The target was the bacterial ribosome hibernation promoting factor: METHFTFRNMEPSDSAKEHVLKKMKKFQKYLIKPTRSTVILSTDRFLKQCEIAVIDNGHEYVGVESNQDMYVAIDKAVDKITTQLKKAKEKIKDHKKS

The starting antibody Fv, numbered sequentially along each chain, was: VH: QVQLQESGPGLVKPSETLSLTCTVSGFSLTDFNLHWVRQAPGKGLEWLGVIRVGGSTTYNTPFTSRLTISVDTSKNQFSLKLSSVTAADTAVYYCAREDLLAFSHWGQGTLVTVSS VL: EIVLTQSPDFQSVTPKEKVTITCRASQSVELFLHWYQQKPDQSPKLLIKHATQLESGIPSRFSGSGSGTDFTLTINSLEAEDAATYYCQQTLSDPGTFGQGTKLEIK

Modelled complex:
Amino acid sequence: METHFTFRNMEPSDSAKEHVLKKMKKFQKYLIKPTRSTVILSTDRFLKQCEIAVIDNGHEYVGVESNQDMYVAIDKAVDKITTQLKKAKEKIKDHKKS
Amino acid sequence: QVQLQESGPGLVKPSETLSLTCTVSGFSLTDFNLHWVRQAPGKGLEWLGVIRVGGSTTYNTPFTSRLTISVDTSKNQFSLKLSSVTAADTAVYYCAREDLLAFSHWGQGTLVTVSS
Amino acid sequence: EIVLTQSPDFQSVTPKEKVTITCRASQSVELFLHWYQQKPDQSPKLLIKHATQLESGIPSRFSGSGSGTDFTLTINSLEAEDAATYYCQQTLSDPGTFGQGTKLEIK
Repeated sequence: METHFTFRNMEPSDSAKEHVLKKMKKFQKYLIKPTRSTVILSTDRFLKQCEIAVIDNGHEYVGVESNQDMYVAIDKAVDKITTQLKKAKEKIKDHKKS
Repeated sequence: QVQLQESGPGLVKPSETLSLTCTVSGFSLTDFNLHWVRQAPGKGLEWLGVIRVGGSTTYNTPFTSRLTISVDTSKNQFSLKLSSVTAADTAVYYCAREDLLAFSHWGQGTLVTVSS
Repeated sequence: EIVLTQSPDFQSVTPKEKVTITCRASQSVELFLHWYQQKPDQSPKLLIKHATQLESGIPSRFSGSGSGTDFTLTINSLEAEDAATYYCQQTLSDPGTFGQGTKLEIK
């Protein structure tokens, strides 16, 4: 899965990129046919925002989080994506009973 | 399914406050950045402002002194208040949800006329 | 503030022709340029996001290209239902600004 990073209203940060990629491993096992992900890291004064979109199996999953700490925002955004992917995978299992 | 719907009075008198509400369904309004956009009759689209995840707001420069955007999570609503209106504020007002900075979902729009 | 200038302002076109609409930004917006279609008495509808990405449910005759300052929306074989006003929007920086619009009419 190819991951694109954009930094909006802040300088690019390799440590933030590495943190996102490390945390995204948390949901890797729930992916079916991943094609790409997009990560937008932004700053508005002291507020940090992380937005992650993942395209998997023809569906788009989006997590947006804000925090005073960018790494907390990243962790929470990844958690939102993980929850959505878990729910999507459970729906596939439920349809097997036809 | 994701839905947004604007509501509010269609007629507002000059110098008064225009107040609109956007009711959302199919998503939690605290999970996305939410926007207001307007369009004067026969004119283009004008971005008014955003309320972000976490509650911060940004307003388009001409509106910074007159515009307030707020959220009421208990009602699944976010709101626009524009004070001291004039005929130049007559427009269709849209609410929109942002996905990765693109406005993927829009309300139907509501016409507000400012007239004596 | 980033100014977006669309060209043309108005175009009268014949069905099945290829239509090209351009959007020029006053400074780079990278790939954060989106295209919307607005039919009379309707809300805007997202067609293309991030310069080139077709939104789900949008016909494949629509495509977007460009990056930085120069962007193009293409309709490969115009249908009668494509008569509308088209807007570009940048969202790299606040305020997220729109172009002035391009109105397409069918001859």

All structures and outcomes described here were predicted by computation, and none was measured experimentally.

The first candidate carried L92D in CDR-L3, where VL Leu92 made a backbone hydrogen bond to target Arg8. With this edit, binding was predicted to be poorer, and the starting design remained the baseline. The variant could not be placed reliably on the target, so its contacts offered no explanation.

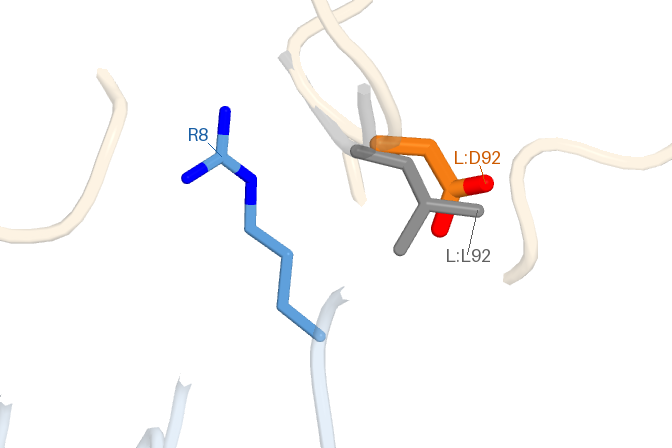
VL L92D laid onto the earlier design's pose beside target Arg8, with the old side chain gray, the new one orange and the target residue blue. These views use one predicted model apiece and draw its polar contacts as dashes; the description keeps to bonds found in a majority of the models.

The next edit, L92Y, placed an aromatic ring at the same VL position beside target Arg8. It appeared inconsequential for predicted binding and was not kept. Tyr92 preserved the hydrogen bond, as was plausible for a backbone interaction, and VH Phe32 came to rest against target Val62 without evident benefit.

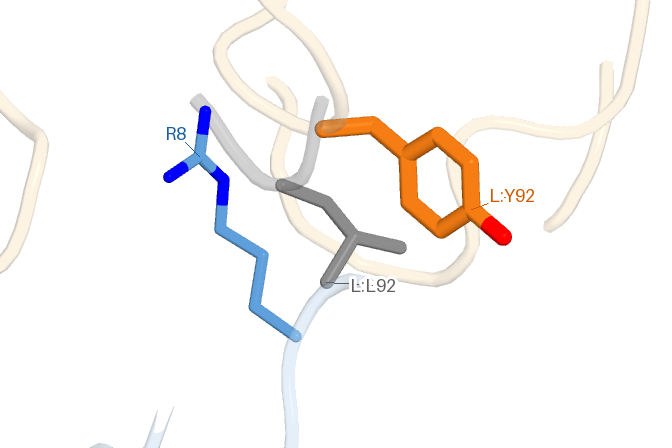
VL L92Y beside target Arg8.

In CDR-H3, D99T replaced VH Asp99, which only grazed target Glu51. The variant was predicted to bind far more avidly than the baseline and took its place. Thr99 lightly touched target Glu51, Glu60 and Val62, while VH Phe32 packed against Val62. That packing had also arisen with VL L92Y, so the likelier cause was the removal of a negative charge near two target glutamates.

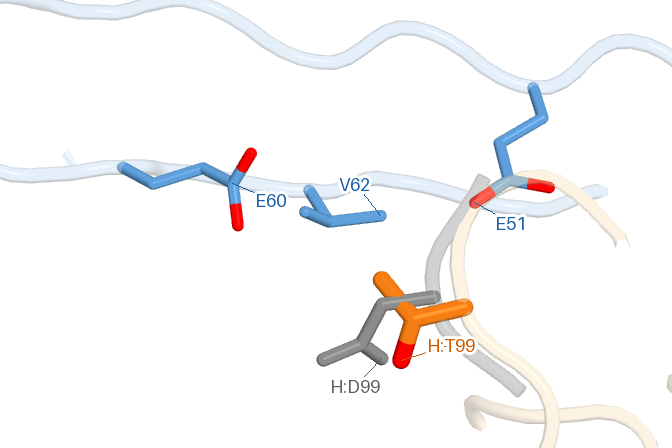
VH D99T with target Glu51, Glu60 and Val62.

The edit E30Y altered VL Glu30, a CDR-L1 residue in marginal contact with target Phe7. The variant's computed affinity sank below the baseline, and glutamate was retained. Tyr30 found no lasting partner on the target, so the ring apparently added no useful packing, although the contacts did not explain the decline itself.

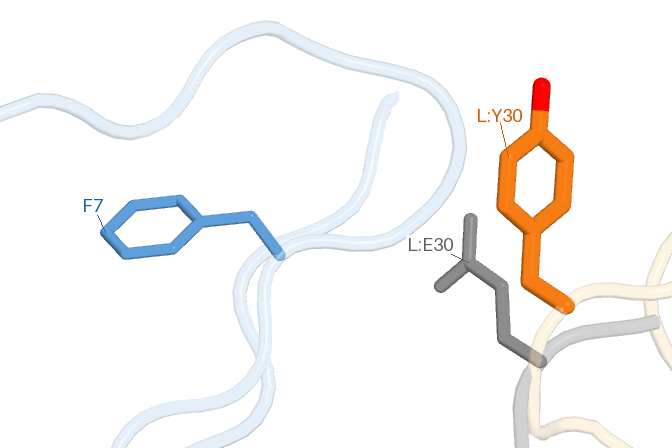
VL E30Y near target Phe7.

The L100F candidate enlarged VH Leu100 in CDR-H3, which lay against target Thr38, Ile40, Glu51 and Ala53 and made a backbone hydrogen bond to Glu51. Its modelled association was strongly disfavored relative to the baseline. Phe100 kept these contacts and reached target Ile52, while VH Arg52 and Thr58 gained contacts with target Asp44. The additional contacts did not rescue it, perhaps because the rigid ring fitted this strand surface less well than leucine.

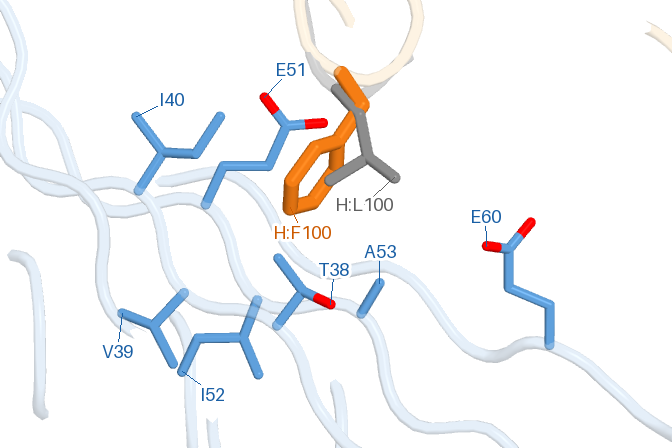
VH L100F among target Thr38, Ile40, Glu51, Ile52 and Ala53.

In CDR-H2, V53I lengthened VH Val53, which packed against target Val64 and Glu65 and formed a backbone hydrogen bond to Ser66. With this edit, binding was expected to be much poorer. Ile53 retained the Val64 and Ser66 contacts but lost Glu65. Elsewhere, VL Lys49 gained a salt bridge to target Glu60, and VL Phe32 lost its packing against target Arg8. The extra carbon may have shifted a closely fitted interface.

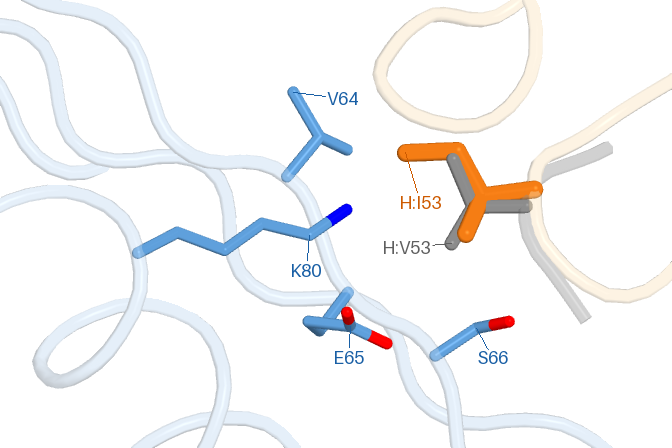
VH V53I with target Val64, Glu65, Ser66 and Lys80.

The neighboring edit R52N replaced VH Arg52, which formed a salt bridge with target Asp44. It appeared detrimental to predicted binding and was discarded. Asn52 made no persistent target contact, presumably because the short, neutral amide offered neither the reach nor the charge of arginine.

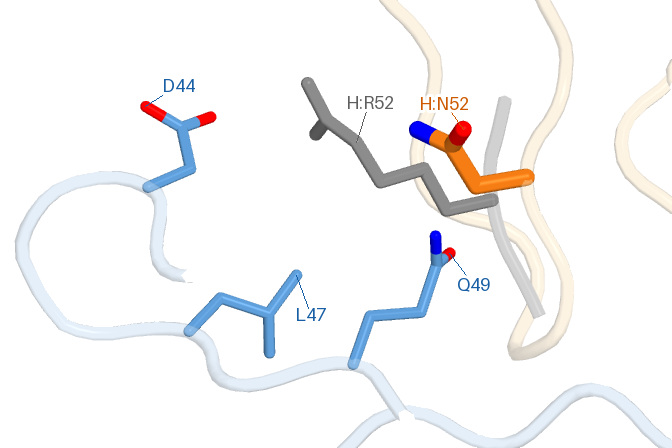
VH R52N near target Asp44, Leu47 and Gln49.

In CDR-L3, G96W introduced a large side chain at VL Gly96, which had no stable contact with the target. This variant was predicted to bind more avidly than the baseline, and the edit was carried forward with VH D99T. Trp96 merely brushed target Arg8. It may have filled space or steadied the loop, since so slight a contact hardly explained the gain.

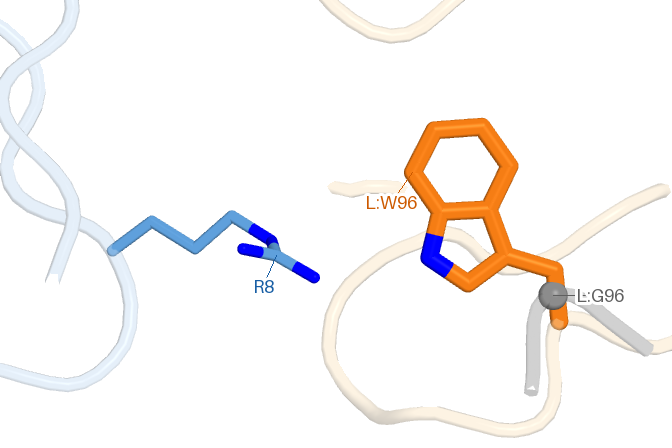
VL G96W beside target Arg8.

The L100D candidate put a charge in place of VH Leu100, which covered target Thr38, Ile40, Glu51 and Ala53. Its expected affinity fell far below the baseline. No dependable pose emerged, but a carboxylate would probably have been costly to bury beside Ile40 and Glu51. Together with L100F, this suggested that the site required both hydrophobicity and a particular shape.

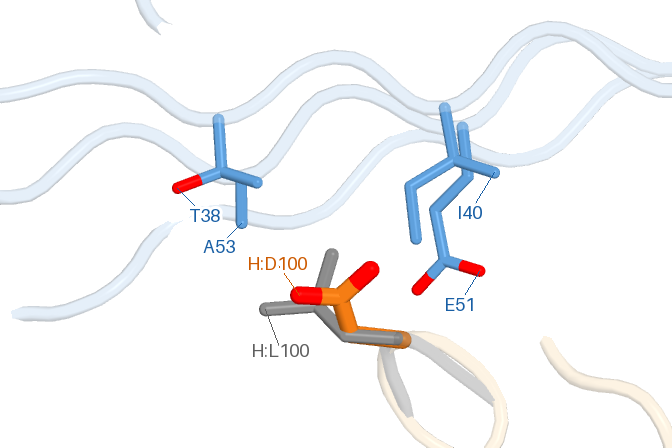
VH L100D laid onto the earlier design's pose, with target Thr38, Ile40, Glu51 and Ala53.

The edit L92T returned to VL Leu92, whose backbone now bonded to both Arg8 and Asn9 of the target. For this binder, predicted association was strongly disfavored relative to the baseline. Thr92 kept only the bond to Arg8. Branching close to the backbone may have altered the loop, although the missing bond alone did not establish a cause.

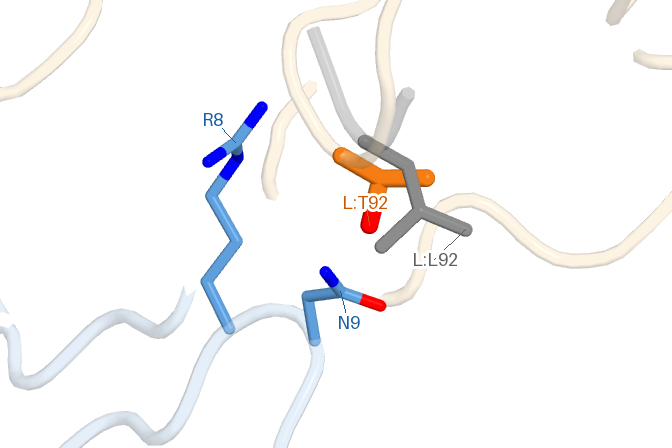
VL L92T with target Arg8 and Asn9.

In CDR-H1, L29V shortened VH Leu29, which made no sustained contact with the target. With this edit, binding was predicted to be better, and it joined VH D99T and VL G96W in the baseline. Val29 likewise had no regular target partner. The contacts left the gain unexplained, though an indirect effect on the loop carrying VH Asp31, Phe32 and Asn33 was possible.

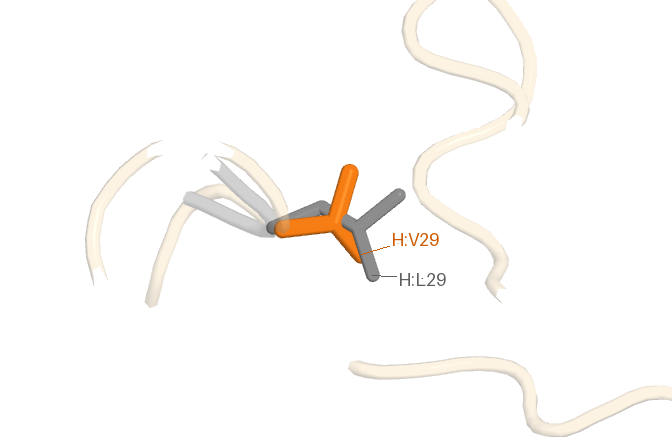
VH L29V, with no target residue close enough to be drawn.

The V53D candidate made VH Val53 acidic where it had rested against target Val64 and Glu65. The edit appeared highly detrimental to modelled binding. Asp53 formed hydrogen bonds with target Ser66 and still touched Glu65, but it lost Val64 and brought its own negative charge close to that of Glu65. Repulsion and lost hydrophobic contact probably outweighed the hydrogen bonding.

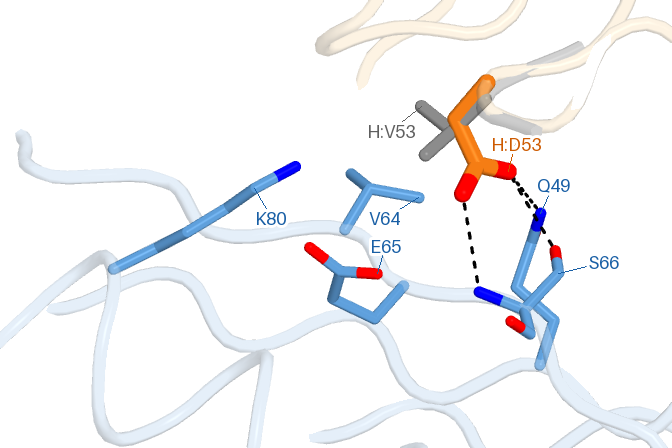
VH V53D with target Val64, Glu65 and Ser66.

In CDR-L3, T91F replaced VL Thr91, another backbone hydrogen-bond partner of target Arg8. The variant was expected to bind less avidly than the baseline and was set aside. Phe91 maintained that bond, but VL Leu92 lost its bond to target Asn9, suggesting that the bulky ring disturbed the adjoining backbone.

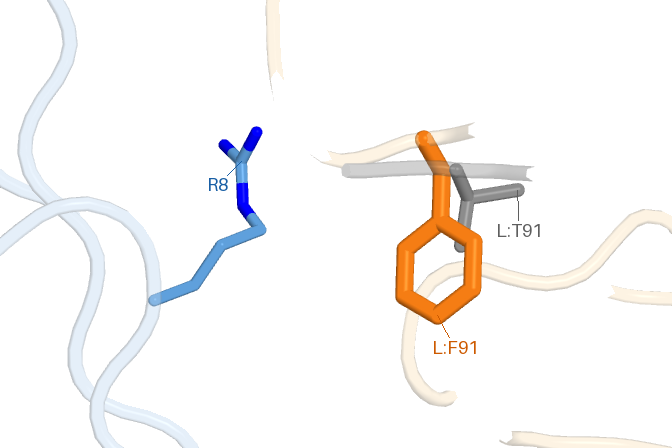
VL T91F beside target Arg8.

The edit L92F substituted phenylalanine for VL Leu92, the backbone partner of target Arg8 and Asn9. Computed affinity dropped far below the baseline. Phe92 lost both bonds and only skimmed Arg8, although VH Val53 regained its bond to target Ser66 and VL Asp94 formed a salt bridge with Arg8. Ring size alone was an unlikely explanation, since tyrosine had been tolerated. Either its hydroxyl or the earlier baseline could have made the difference.

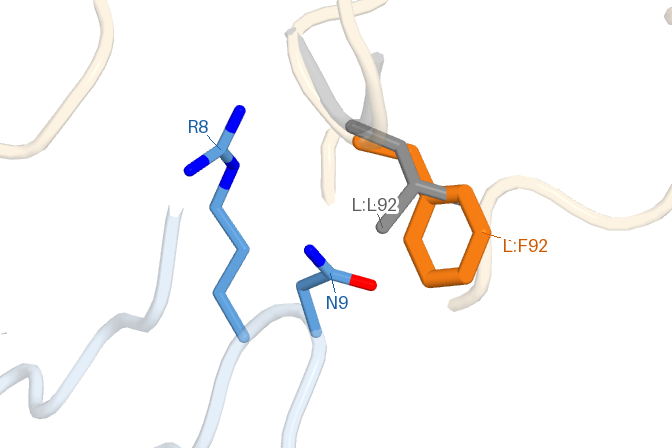
VL L92F with target Arg8 and Asn9.

In CDR-L1, F32Q replaced VL Phe32, whose ring lay against target Thr6 and Arg8. For this binder, modelled association was disfavored relative to the baseline. Gln32 made only glancing contact with target Thr6, Phe7 and Arg8, and VL Leu92 lost both backbone bonds. New CDR-H2 contacts with target Asp44 and Ser66 apparently could not offset the loss of nonpolar packing and the loosening nearby.

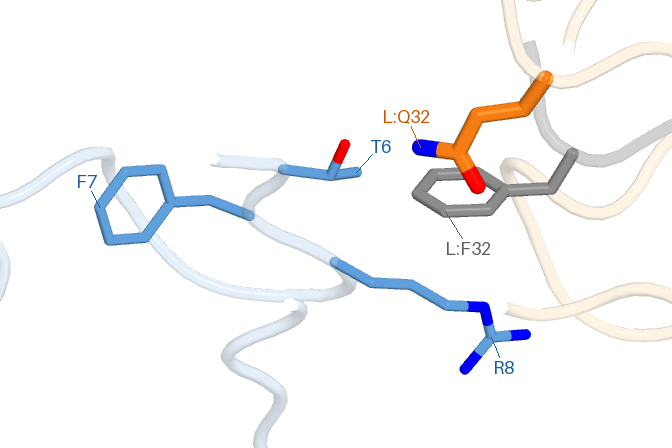
VL F32Q with target Thr6, Phe7 and Arg8.

The D31T candidate neutralized VH Asp31, which formed a salt bridge from CDR-H1 to Lys80 on a target helix. With this edit, binding was predicted to be poorer. Thr31 scarcely reached target Val64 and Lys80, and the lost charge pair was the probable cause. The same substitution had helped at VH position 99, where the nearby target charges were negative.

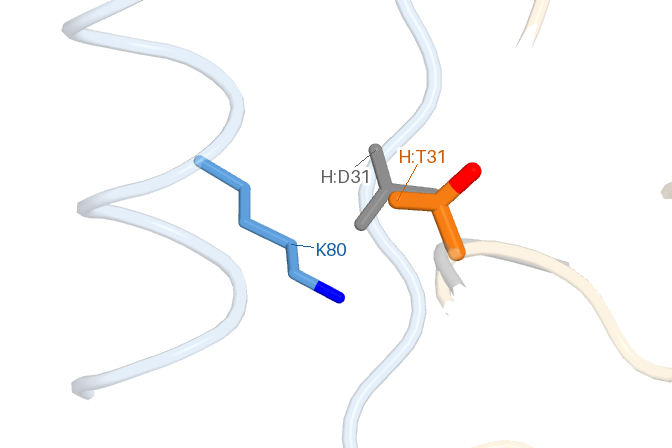
VH D31T beside target Lys80.

In CDR-H3, L101G removed the side chain of VH Leu101, which packed against target Arg8 and Ile40. The edit appeared severely detrimental to predicted binding. Gly101 held no steady target contact, VH Leu100 lost its bond to target Glu51, and VL Phe32 and Thr91 lost their interactions with Arg8. Although CDR-H2 gained contacts with target Asp44 and Ser66, the spread of these losses suggested that Leu101 supported its neighbors in both chains.

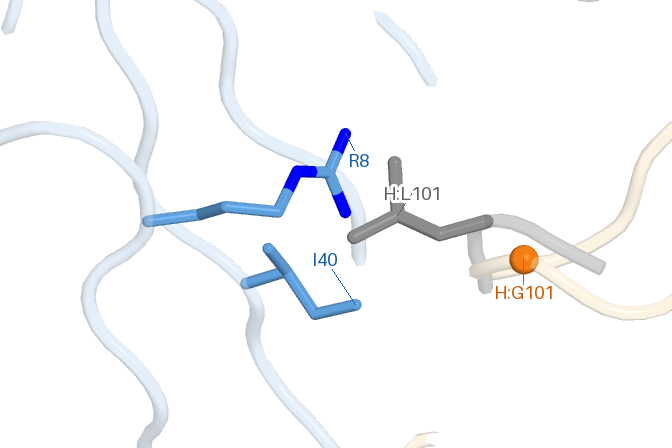
VH L101G with target Arg8 and Ile40.

The edit F32L exchanged the ring of VL Phe32, which contacted target Thr6 and Arg8, for an aliphatic side chain. The variant was predicted to bind about as well as the baseline, which remained unchanged. Leu32 packed against Thr6 alone, and VL Leu92 lost its bond to target Asn9, while VH Arg52, VH Val53 and VL Asp94 gained contacts with target Asp44, Ser66 and Arg8, respectively. Set beside F32Q, this implied that hydrophobicity mattered more here than aromaticity.

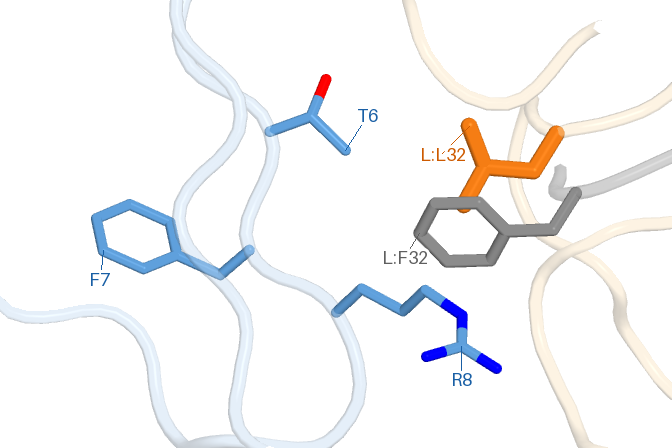
VL F32L with target Thr6, Phe7 and Arg8.

The best design combined VH L29V, VH D99T and VL G96W, had a confidently modelled interface, and was predicted to bind far better than the starting Fv: VH: QVQLQESGPGLVKPSETLSLTCTVSGFSVTDFNLHWVRQAPGKGLEWLGVIRVGGSTTYNTPFTSRLTISVDTSKNQFSLKLSSVTAADTAVYYCARETLLAFSHWGQGTLVTVSS VL: EIVLTQSPDFQSVTPKEKVTITCRASQSVELFLHWYQQKPDQSPKLLIKHATQLESGIPSRFSGSGSGTDFTLTINSLEAEDAATYYCQQTLSDPWTFGQGTKLEIK

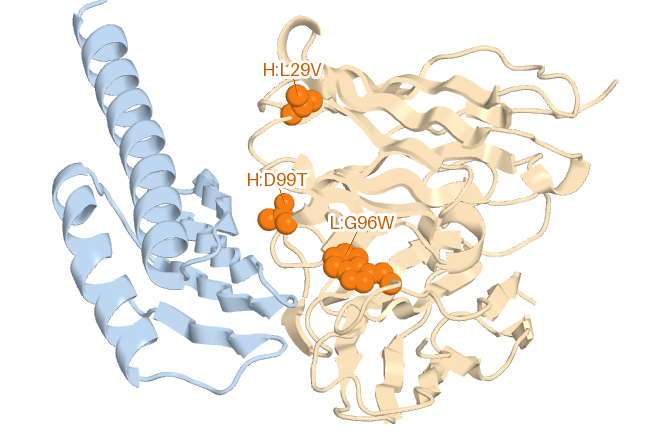
The final complex, with the target pale blue, the binder pale orange and the side chains that differ from the start as orange spheres.

Overall, the predictions favored closely fitted aliphatic side chains against the target's strands: leucines at VH 100 and 101 around target Ile40, and valine at VH 53 against target Val64 and Glu65. VL 32 accepted either phenylalanine or leucine beside target Thr6, while VL Thr91 and Leu92 held target Arg8 through their backbones. Charge preferences were local, with aspartate favored at VH 31 opposite target Lys80 and neutral threonine at VH 99 near target Glu51 and Glu60. Arginine was preferred to asparagine at VH 52, although its salt bridge to target Asp44 did not persist in the final model. VH Val29 and VL Trp96 were favored despite little or no direct contact.

The predictions argued against added bulk or negative charge at VH 53 and 100, against removing the VH 101 side chain, and against glutamine at VL 32. They also disfavored tyrosine at VL 30, phenylalanine at VL 91, and aspartate, threonine or phenylalanine at VL 92.